Editing a minibinder against the anti-adapter protein IraM

The binder covered a largely hydrophobic surface of the anti-adapter protein IraM from Phytobacter massiliensis, made of several strands, their neighboring loops and a helix. The complexes described here were computer models, and each binding outcome was a prediction drawn from them, with nothing measured.

Target sequence: MQLEVLQNLVCPQTKCGFALAISANNFKLIFCYEGPYFLQPGDTLCTAQFGLVVNGKISSLAIIHIFPHSIAFWSLLRDKLACPGNREPFSGECALFHMCQLEICPWIGKSK

Starting binder, 90 residues: GESAREIFRRMLRFVKRNPGVKDPIELFMRFIQEEMPEAQDDPYVALKLMSVSLGYLEYRASGGDEKAARKMVKEGLKVHERFMKLLRNQ

This is the structural model for those sequences.
Amino acid sequence: MQLEVLQNLVCPQTKCGFALAISANNFKLIFCYEGPYFLQPGDTLCTAQFGLVVNGKISSLAIIHIFPHSIAFWSLLRDKLACPGNREPFSGECALFHMCQLEICPWIGKSK
Amino acid sequence: GESAREIFRRMLRFVKRNPGVKDPIELFMRFIQEEMPEAQDDPYVALKLMSVSLGYLEYRASGGDEKAARKMVKEGLKVHERFMKLLRNQ
């Protein structure tokens, strides 16, 4: 099944991502996943029996949980997850940078 | 409301009725659409489906081991309770 990522949220405490994705027939799912990188808006997902293909390449991302889309649930995740980048775009400094468990910040880019 | 265990039993019946769908993510999406449409409007139902998805993925990976899958639903319920505490601890 093919989906497009619309948004992503980051949980630094668990190193998980939450991707809101839409299928070709306009159904929205939320994927909780982990791995060496975070999905970004515009990424193409292809789900298969044994894995996740991202932008035409086999990925090392593991799907942990699947949720139906709910505006209320997505808003709750955005507001409650500890990463400030989830709620507003920022560049430069993050006040939580030194306490953040992520090695590479998906919002600041490759500055590590 | 319906417990995660009851939802999981419904999911297993749905899996057995749809043997031609090989993609586990597609089948889970169809289950939500056809059997659990209220999950789109209720974040607590969505969280119950978190534990169900763990059991379902284990069921598929194990080749139909319902005992292993029910164990994973129980583990997902522990994750659900911790996640609910994080969301309420504001």

At the start, the binder's second helix lay against target Met1, Phe27, Phe31 and Ile66, and binder Asp23, just before that helix, hydrogen-bonded to target Thr47 and the backbone of target Met1. The fourth helix met target His65, Phe67, Pro68 and Phe73, while the fifth rested along the target's helix. Each round edited the current lead, meaning the best design up to that point, and edits were carried forward only when the variant improved on it.

Round 1. Ala39→Val gave a comparable predicted binder to the starting design. In the binder's third helix, alanine and valine both rested against target Pro68, and elsewhere binder Leu57 picked up a contact with target Ile66. The extra methyl groups seemed to be tolerated without adding anything useful, so alanine stayed.

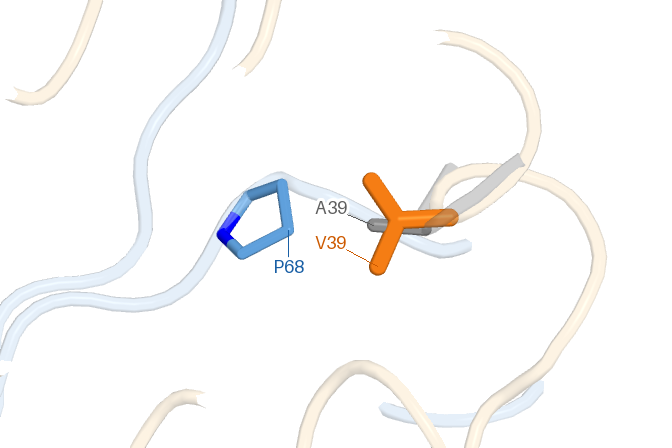
Ala39→Val beside target Pro68, with the old side chain in gray, the new one in orange and the target in blue. Dashes in these pictures mark polar contacts in a single prediction; the text counts only contacts that most of the models share.

Round 2. Ile25→Leu and Phe83→His together made a poorer predicted binder. Binder Ile25, in the second helix, had nestled among target Met1, Phe31, Thr47, Ile63 and Ile66, while binder Phe83, in the fifth, had met target Phe73 and Leu77. The variant could not be placed reliably on the target. Leucine's different branching or histidine's polarity may have suited these greasy sites badly, but their effects could not be separated.

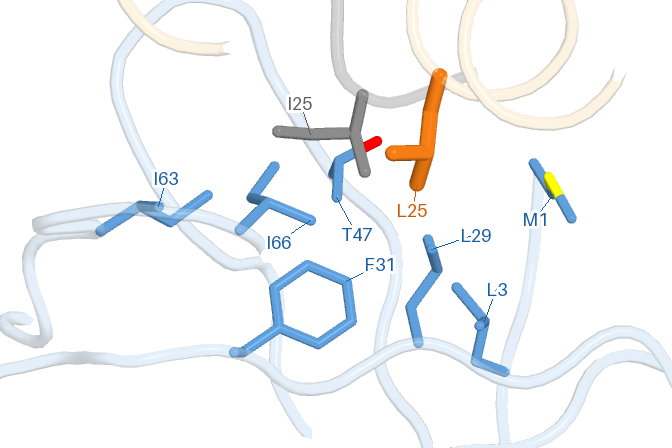
Ile25→Leu among target Met1, Phe31, Thr47, Ile63 and Ile66.

Round 3. With Phe28→Tyr, the design was a better predicted binder and became the current lead. The ring, in the second helix, kept its contact with target Ile66, added a hydrogen bond to that residue's backbone and reached target Leu29, which binder Met29 released. Binder Ser53 and Leu57 also closed in on target Ile66, and binder Ala46 on target Phe73. The hydroxyl probably helped by pairing with a backbone group while preserving the aromatic packing.

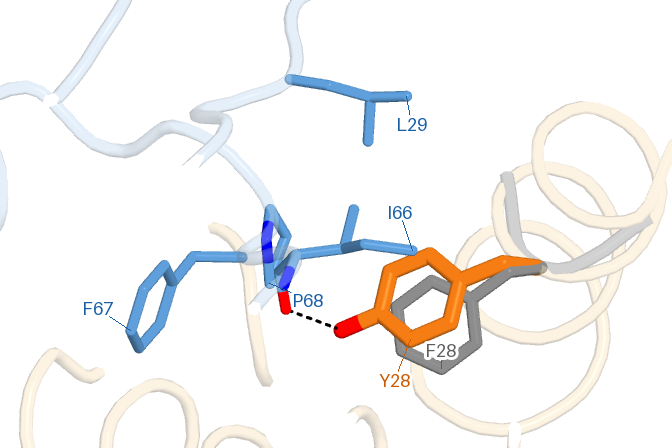
Phe28→Tyr with target Leu29, Ile66, Phe67 and Pro68.

Round 4. Ala46→Lys produced a far poorer predicted binder. The alanine, in the fourth helix, had sat against target Phe73, and with lysine no dependable arrangement of the complex emerged. A long, charged side chain probably could not be accommodated where a methyl group had been enough.

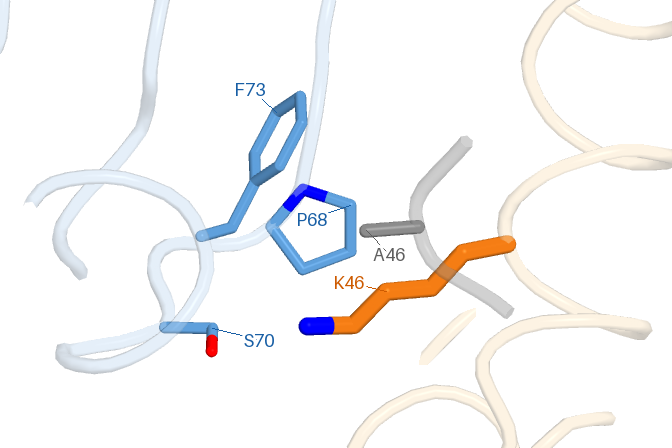
Ala46→Lys near target Pro68, Ser70 and Phe73.

Round 5. The Ala46→Val variant was a poorer predicted binder than the current lead. Valine kept the contact with target Phe73 and extended to target Phe67 and Pro68, and the backbone of binder Gln40 gained a hydrogen bond to target Ser70. However, binder Asp23, Tyr28 and Ile32 lost their packing against target Thr47, Leu29 and Phe27, respectively. Added bulk under the fourth helix may have nudged the second out of position.

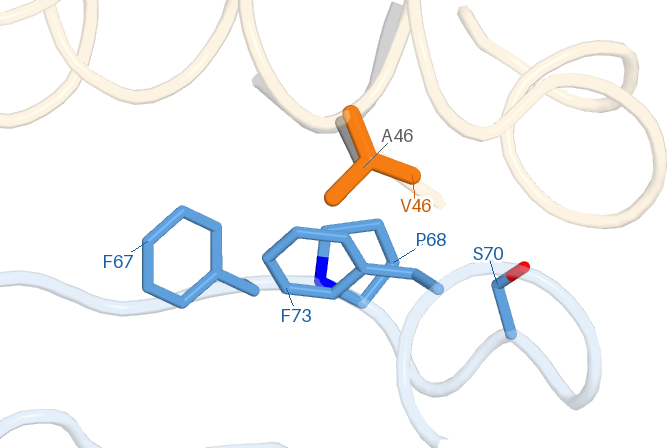
Ala46→Val with target Phe67, Pro68, Ser70 and Phe73.

Round 6. Combining Met29→Ala, Phe83→Met and Leu86→Phe yielded a poorer predicted binder. In the second helix, Ala29 still touched target Met1 and Phe27. In the fifth, position 83 traded target Phe18 and Leu77 for Phe67, and Phe86 settled against target Gln13, which leucine had only grazed. Binder Ile25, Gln40 and Ala46 lost contact with target Met1, Phe27 and Phe73, respectively, suggesting a general loosening that could not be traced to any single edit.

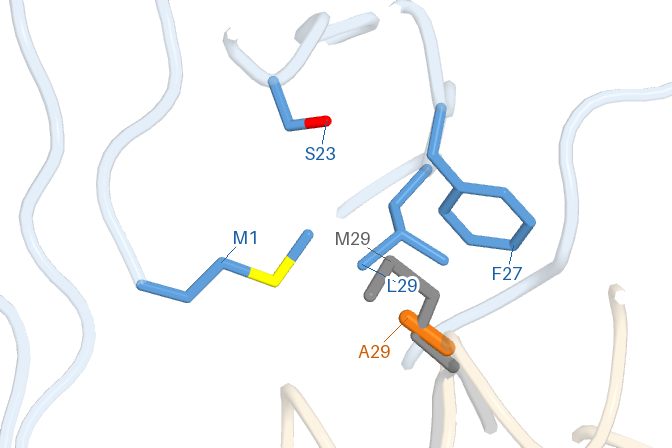
Met29→Ala near target Met1, Ser23, Phe27 and Leu29.

Round 7. Tyr28→Met, Phe83→Ser and Arg88→Tyr left the design a far poorer predicted binder, with no trustworthy placement on the target. Binder Tyr28 had engaged target Leu29 and Ile66, and binder Phe83 target Phe18 and Leu77, whereas binder Arg88 had no consistent partner. Losing both interface rings and the tyrosine's hydrogen bond was a plausible cause, though no edit was tested alone.

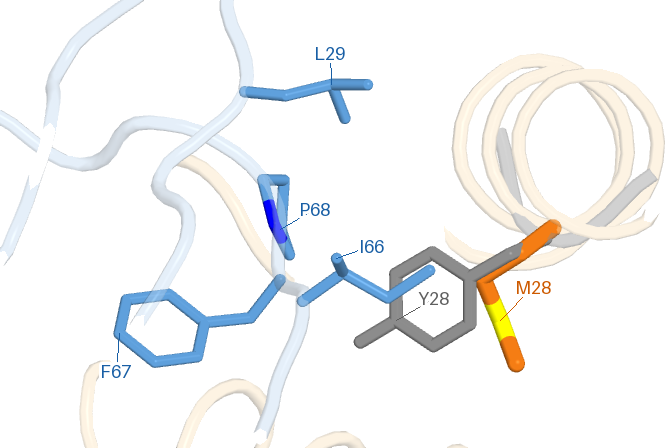
Tyr28→Met with target Leu29, Ile66, Phe67 and Pro68.

Round 8. Ile32→Val paired with Met50→Gln was a poorer predicted binder. The shorter valine, in the second helix, held on to target Pro68 but no longer reached target Phe27. In the fourth helix, glutamine lay against target His65 and Phe67 and hydrogen-bonded to His65, as methionine had through its backbone. Binder Gln40 also lost target Phe27, and target Phe73 exchanged binder Ala46 for Phe83. Both edits removed hydrophobic surface, so either might have been responsible.

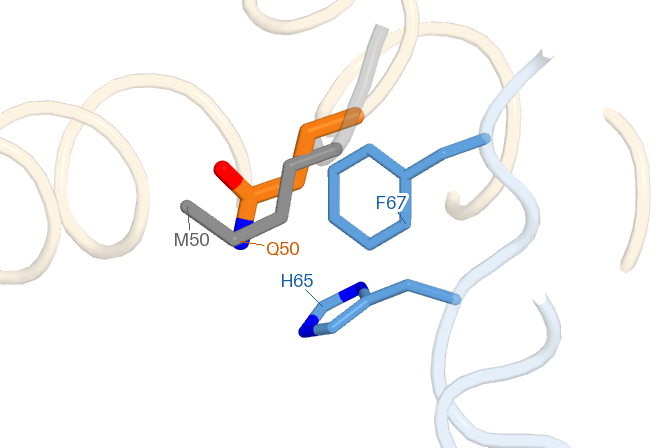
Met50→Gln beside target His65 and Phe67.

Round 9. After Gln40→Glu, the design was a poorer predicted binder. The glutamine, in the third helix, had leaned on target Phe27, but the variant's position on the target was uncertain. Since the two side chains are nearly the same shape, the likely cost was a negative charge next to an aromatic ring.

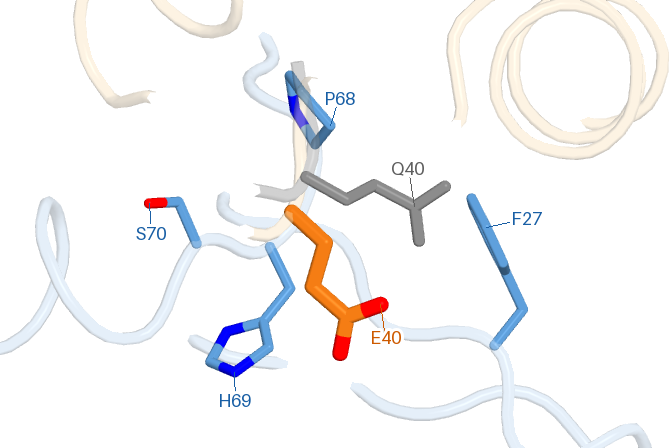
Gln40→Glu near target Phe27, Pro68, His69 and Ser70.

Round 10. Lys22→Leu and Leu54→Arg gave a better predicted binder, and both were carried into the current lead. Binder position 22, in a loop, only brushed target Gln49 before and after. In the fourth helix, arginine kept leucine's contact with target His65 and extended to target Ile64, while binder Phe83 let go of target Phe18. Arginine can pack with its long carbon chain and leave its charge in water, which may have helped, although the credit belonged to the pair.

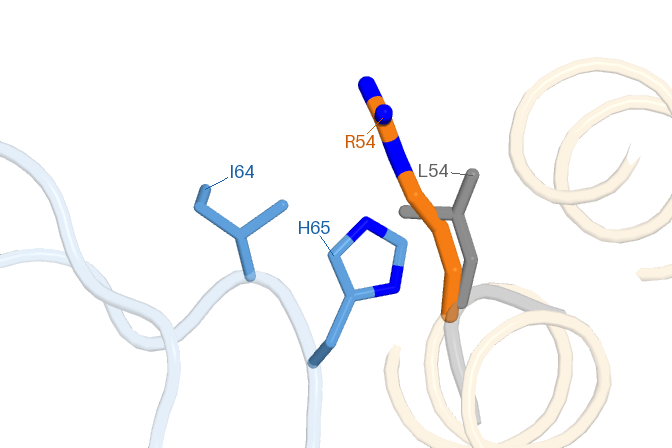
Leu54→Arg beside target Ile64 and His65.

Round 11. Tyr28→Trp resulted in a poorer predicted binder. Both rings lay against target Ile66, and the tyrosine's hydrogen bond was not evident in the model of this lead, so the contacts did not explain the difference. The larger indole may simply have fitted less comfortably.

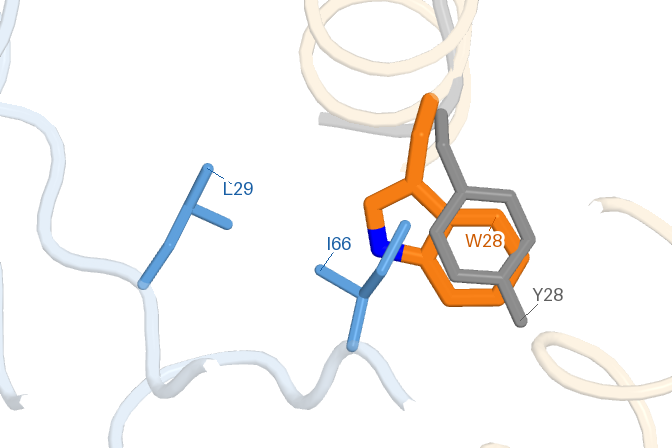
Tyr28→Trp with target Leu29 and Ile66.

Round 12. The variant carrying Leu57→Asn, Ala61→Ile and Arg82→Lys was a far poorer predicted binder. Binder Leu57, in the fourth helix, had covered target Ile63 and Ile66, whereas asparagine made no lasting contact. Binder positions 61 and 82 had none before or after. Binder Ser53 lost its hydrogen bond to the backbone of target Ile66, and binder Asp23 and Ala46 their packing against target Thr47 and Pro68, though binder Phe83 regained target Phe18. A polar amide facing two isoleucines was the likeliest cause, but it was not isolated.

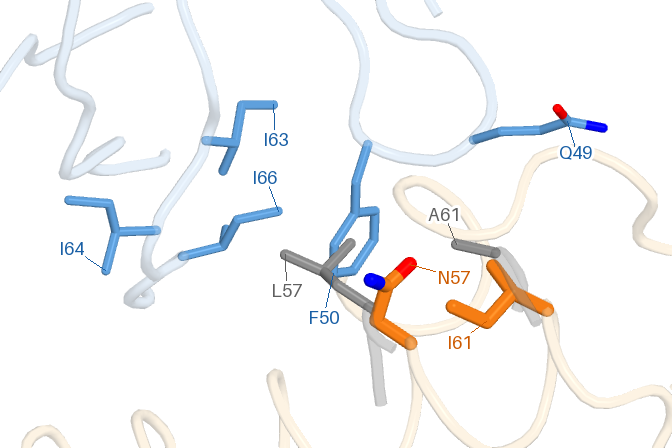
Leu57→Asn and Ala61→Ile near target Gln49, Phe50, Ile63, Ile64 and Ile66.

Round 13. Ile25→Thr made the design a poorer predicted binder. Threonine retained target Met1, Phe31 and Thr47 but fell short of target Ile63 and Ile66, while binder Phe83 picked up target Phe18. The edit both shortened the side chain and put a hydroxyl in a mostly nonpolar site, where shedding its water was probably costly.

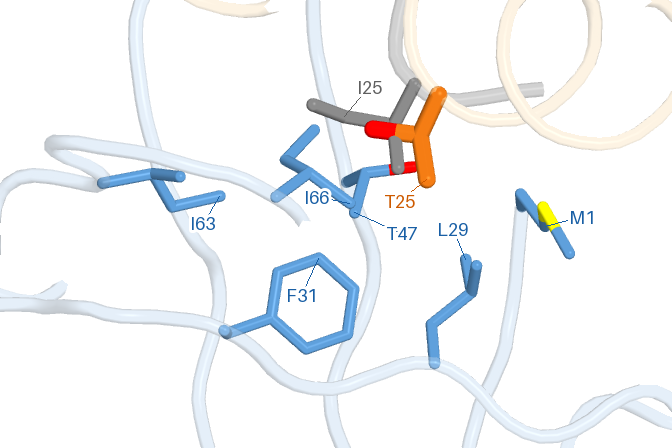
Ile25→Thr among target Met1, Phe31, Thr47, Ile63 and Ile66.

Round 14. Ala46→Glu led to a poorer predicted binder. Glutamate kept alanine's contact with target Pro68, reached target Phe73 and hydrogen-bonded to target Ser70. Meanwhile binder Gln40 replaced Ala39 against target Pro68, and binder Ile25 came away from target Phe31. As with valine, local gains came with losses elsewhere. Together with the lysine result, this suggested that the position had little room, whatever the charge.

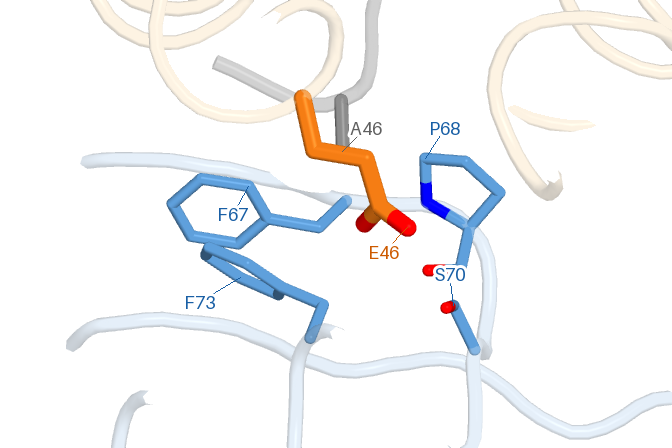
Ala46→Glu with target Phe67, Pro68, Ser70 and Phe73.

Round 15. With Pro24→Leu, the design became a far poorer predicted binder. The proline, at the start of the second helix, had only skimmed target Ala48 and Gln49, and leucine found no stable partner. Binder Asp23 lost its hydrogen bond to the backbone of target Met1, and binder Ile25 and Leu47 parted from target Phe31 and Phe73. Proline restricts the backbone and suits the first turn of a helix, so its value probably lay in positioning its neighbors.

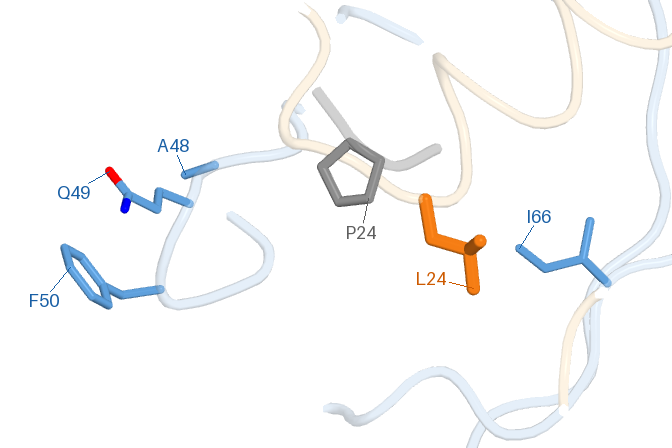
Pro24→Leu near target Ala48, Gln49, Phe50 and Ile66.

Round 16. Tyr28→Val, Ser53→Leu and Ala61→Leu added up to a far poorer predicted binder. Binder Tyr28 and Ser53 had converged on target Ile66 from the second and fourth helices, with serine bonding to its backbone, while binder Ala61 had no regular contact. The variant had no convincing bound arrangement. Valine may have left a gap, and leucine at position 53 may have crowded the strand while removing the hydrogen bond.

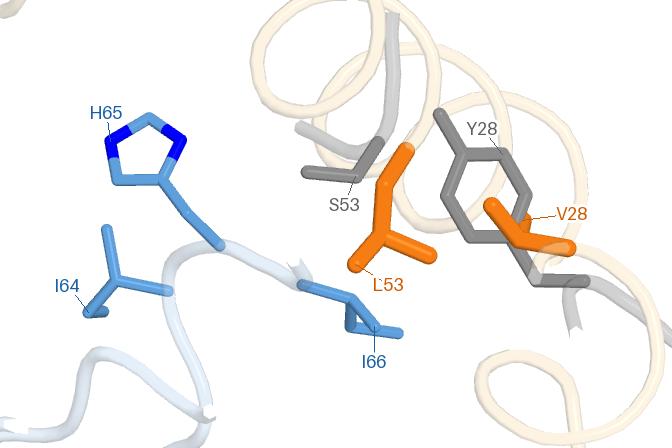
Ser53→Leu and Tyr28→Val, superimposed on the earlier design's pose, with target Ile64, His65 and Ile66.

Round 17. Leu12→Ile, Ile25→Val and Pro43→Gln produced a better predicted binder, which became the current lead with all three edits. Binder position 12, in the first helix, stayed out of contact. Val25 kept only target Phe31 and Thr47, and Gln43, in the fourth helix, merely grazed target Ser70, Ala72 and Phe73, where proline had rested on Phe73. Binder Pro24, Phe83 and Gln90 gained packing against target Gln49, Phe67 and Leu76, respectively, while the backbone of binder Met50 lost its hydrogen bond to target His65. The edited residues' own contacts did not explain the gain, which may have reflected a resettling of the whole binder.

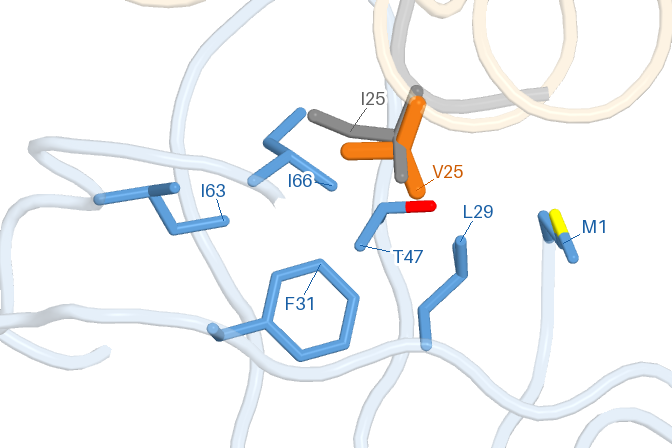
Ile25→Val among target Met1, Phe31, Thr47, Ile63 and Ile66.

Round 18. Asp23→Ala, Glu26→Met and Phe83→Leu together gave a far poorer predicted binder. Binder Asp23 had hydrogen-bonded to target Thr47 and the backbone of target Met1, binder Glu26 had touched that methionine, and binder Phe83 had sat among target Phe67, Phe73 and Leu77. The new complex was too uncertain to read. Alanine cannot make side-chain hydrogen bonds and leucine offers less surface than a phenyl ring, so both ends of the interface may have suffered.

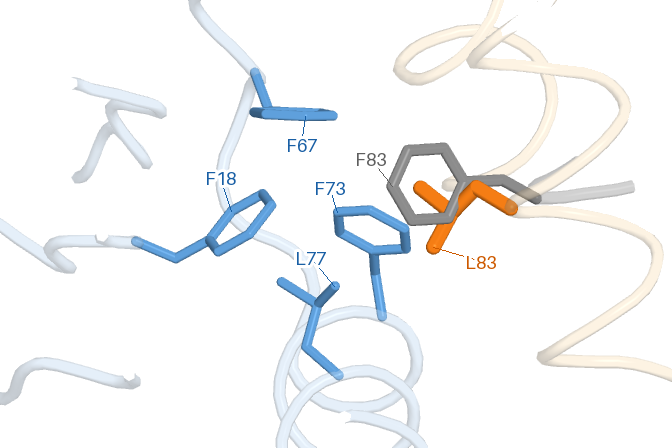
Phe83→Leu, superimposed on the earlier design's pose, with target Phe18, Phe67, Phe73 and Leu77.

Round 19. The Met29→Tyr variant was a poorer predicted binder. Tyrosine preserved methionine's contacts with target Met1 and Phe27 and added a hydrogen bond to target Asn25, but binder Phe83 and Gln90 lost target Phe67 and Leu76. A rigid ring on the second helix may have tilted the binder at the expense of the fifth.

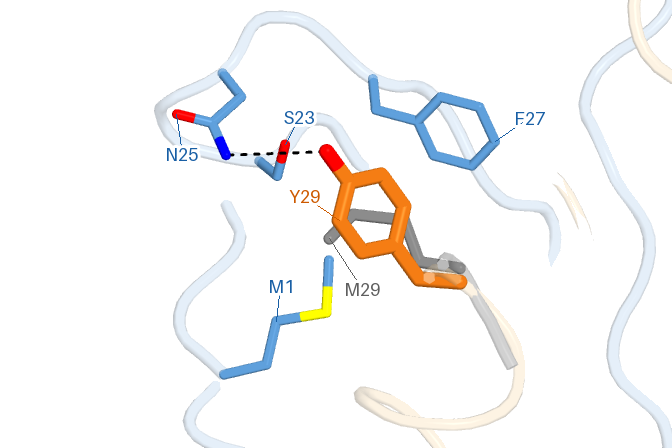
Met29→Tyr near target Met1, Ser23, Asn25 and Phe27.

The best design overall came from round 17 and was a far better predicted binder than the start, with a confidently modeled interface. It carried Leu12→Ile, Lys22→Leu, Ile25→Val, Phe28→Tyr, Pro43→Gln and Leu54→Arg.

Final sequence: GESAREIFRRMIRFVKRNPGVLDPVELYMRFIQEEMPEAQDDQYVALKLMSVSRGYLEYRASGGDEKAARKMVKEGLKVHERFMKLLRNQ

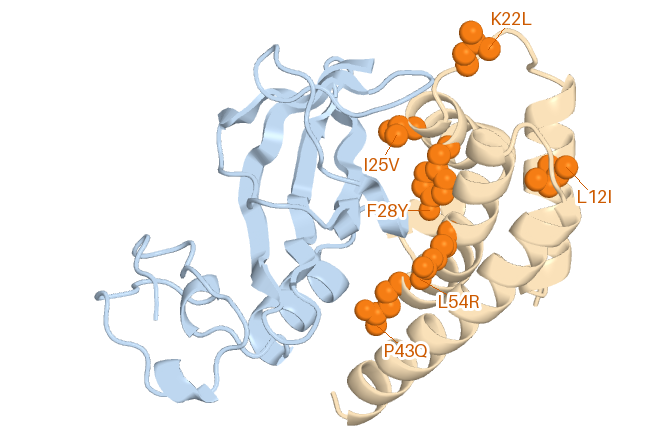
The whole final complex, with the target in pale blue, the binder in pale orange and the side chains that differ from the start as orange spheres.

The predictions favored a binder that covered IraM's hydrophobic strands and hydrogen-bonded to their backbone. Around target Ile66, that meant tyrosine at binder position 28, which outdid both phenylalanine and tryptophan, accompanied by the small, polar Ser53 and the nonpolar Leu57. Near target Met1, Phe31 and Thr47, they favored binder Asp23 for hydrogen bonding, a rigid Pro24 and a nonpolar, beta-branched residue at 25. Binder Met29, Ile32 and a neutral Gln40 covered target Phe27, binder Met50 and Arg54 covered target His65, and the aromatic binder Phe83 met target Phe67, Phe73 and Leu77. The preferences at binder positions 23, 32, 50, 53, 54, 57 and 83, and for valine at 25, were less certain because they rested on combined edits.

The predictions disfavored enlarging binder Ala46, replacing Pro24 with leucine, and introducing a polar side chain at 25, a negative charge at 40 or a bulky ring at 29. A new hydrogen bond or local contact tended not to improve predicted binding when packing elsewhere on the target was lost along with it.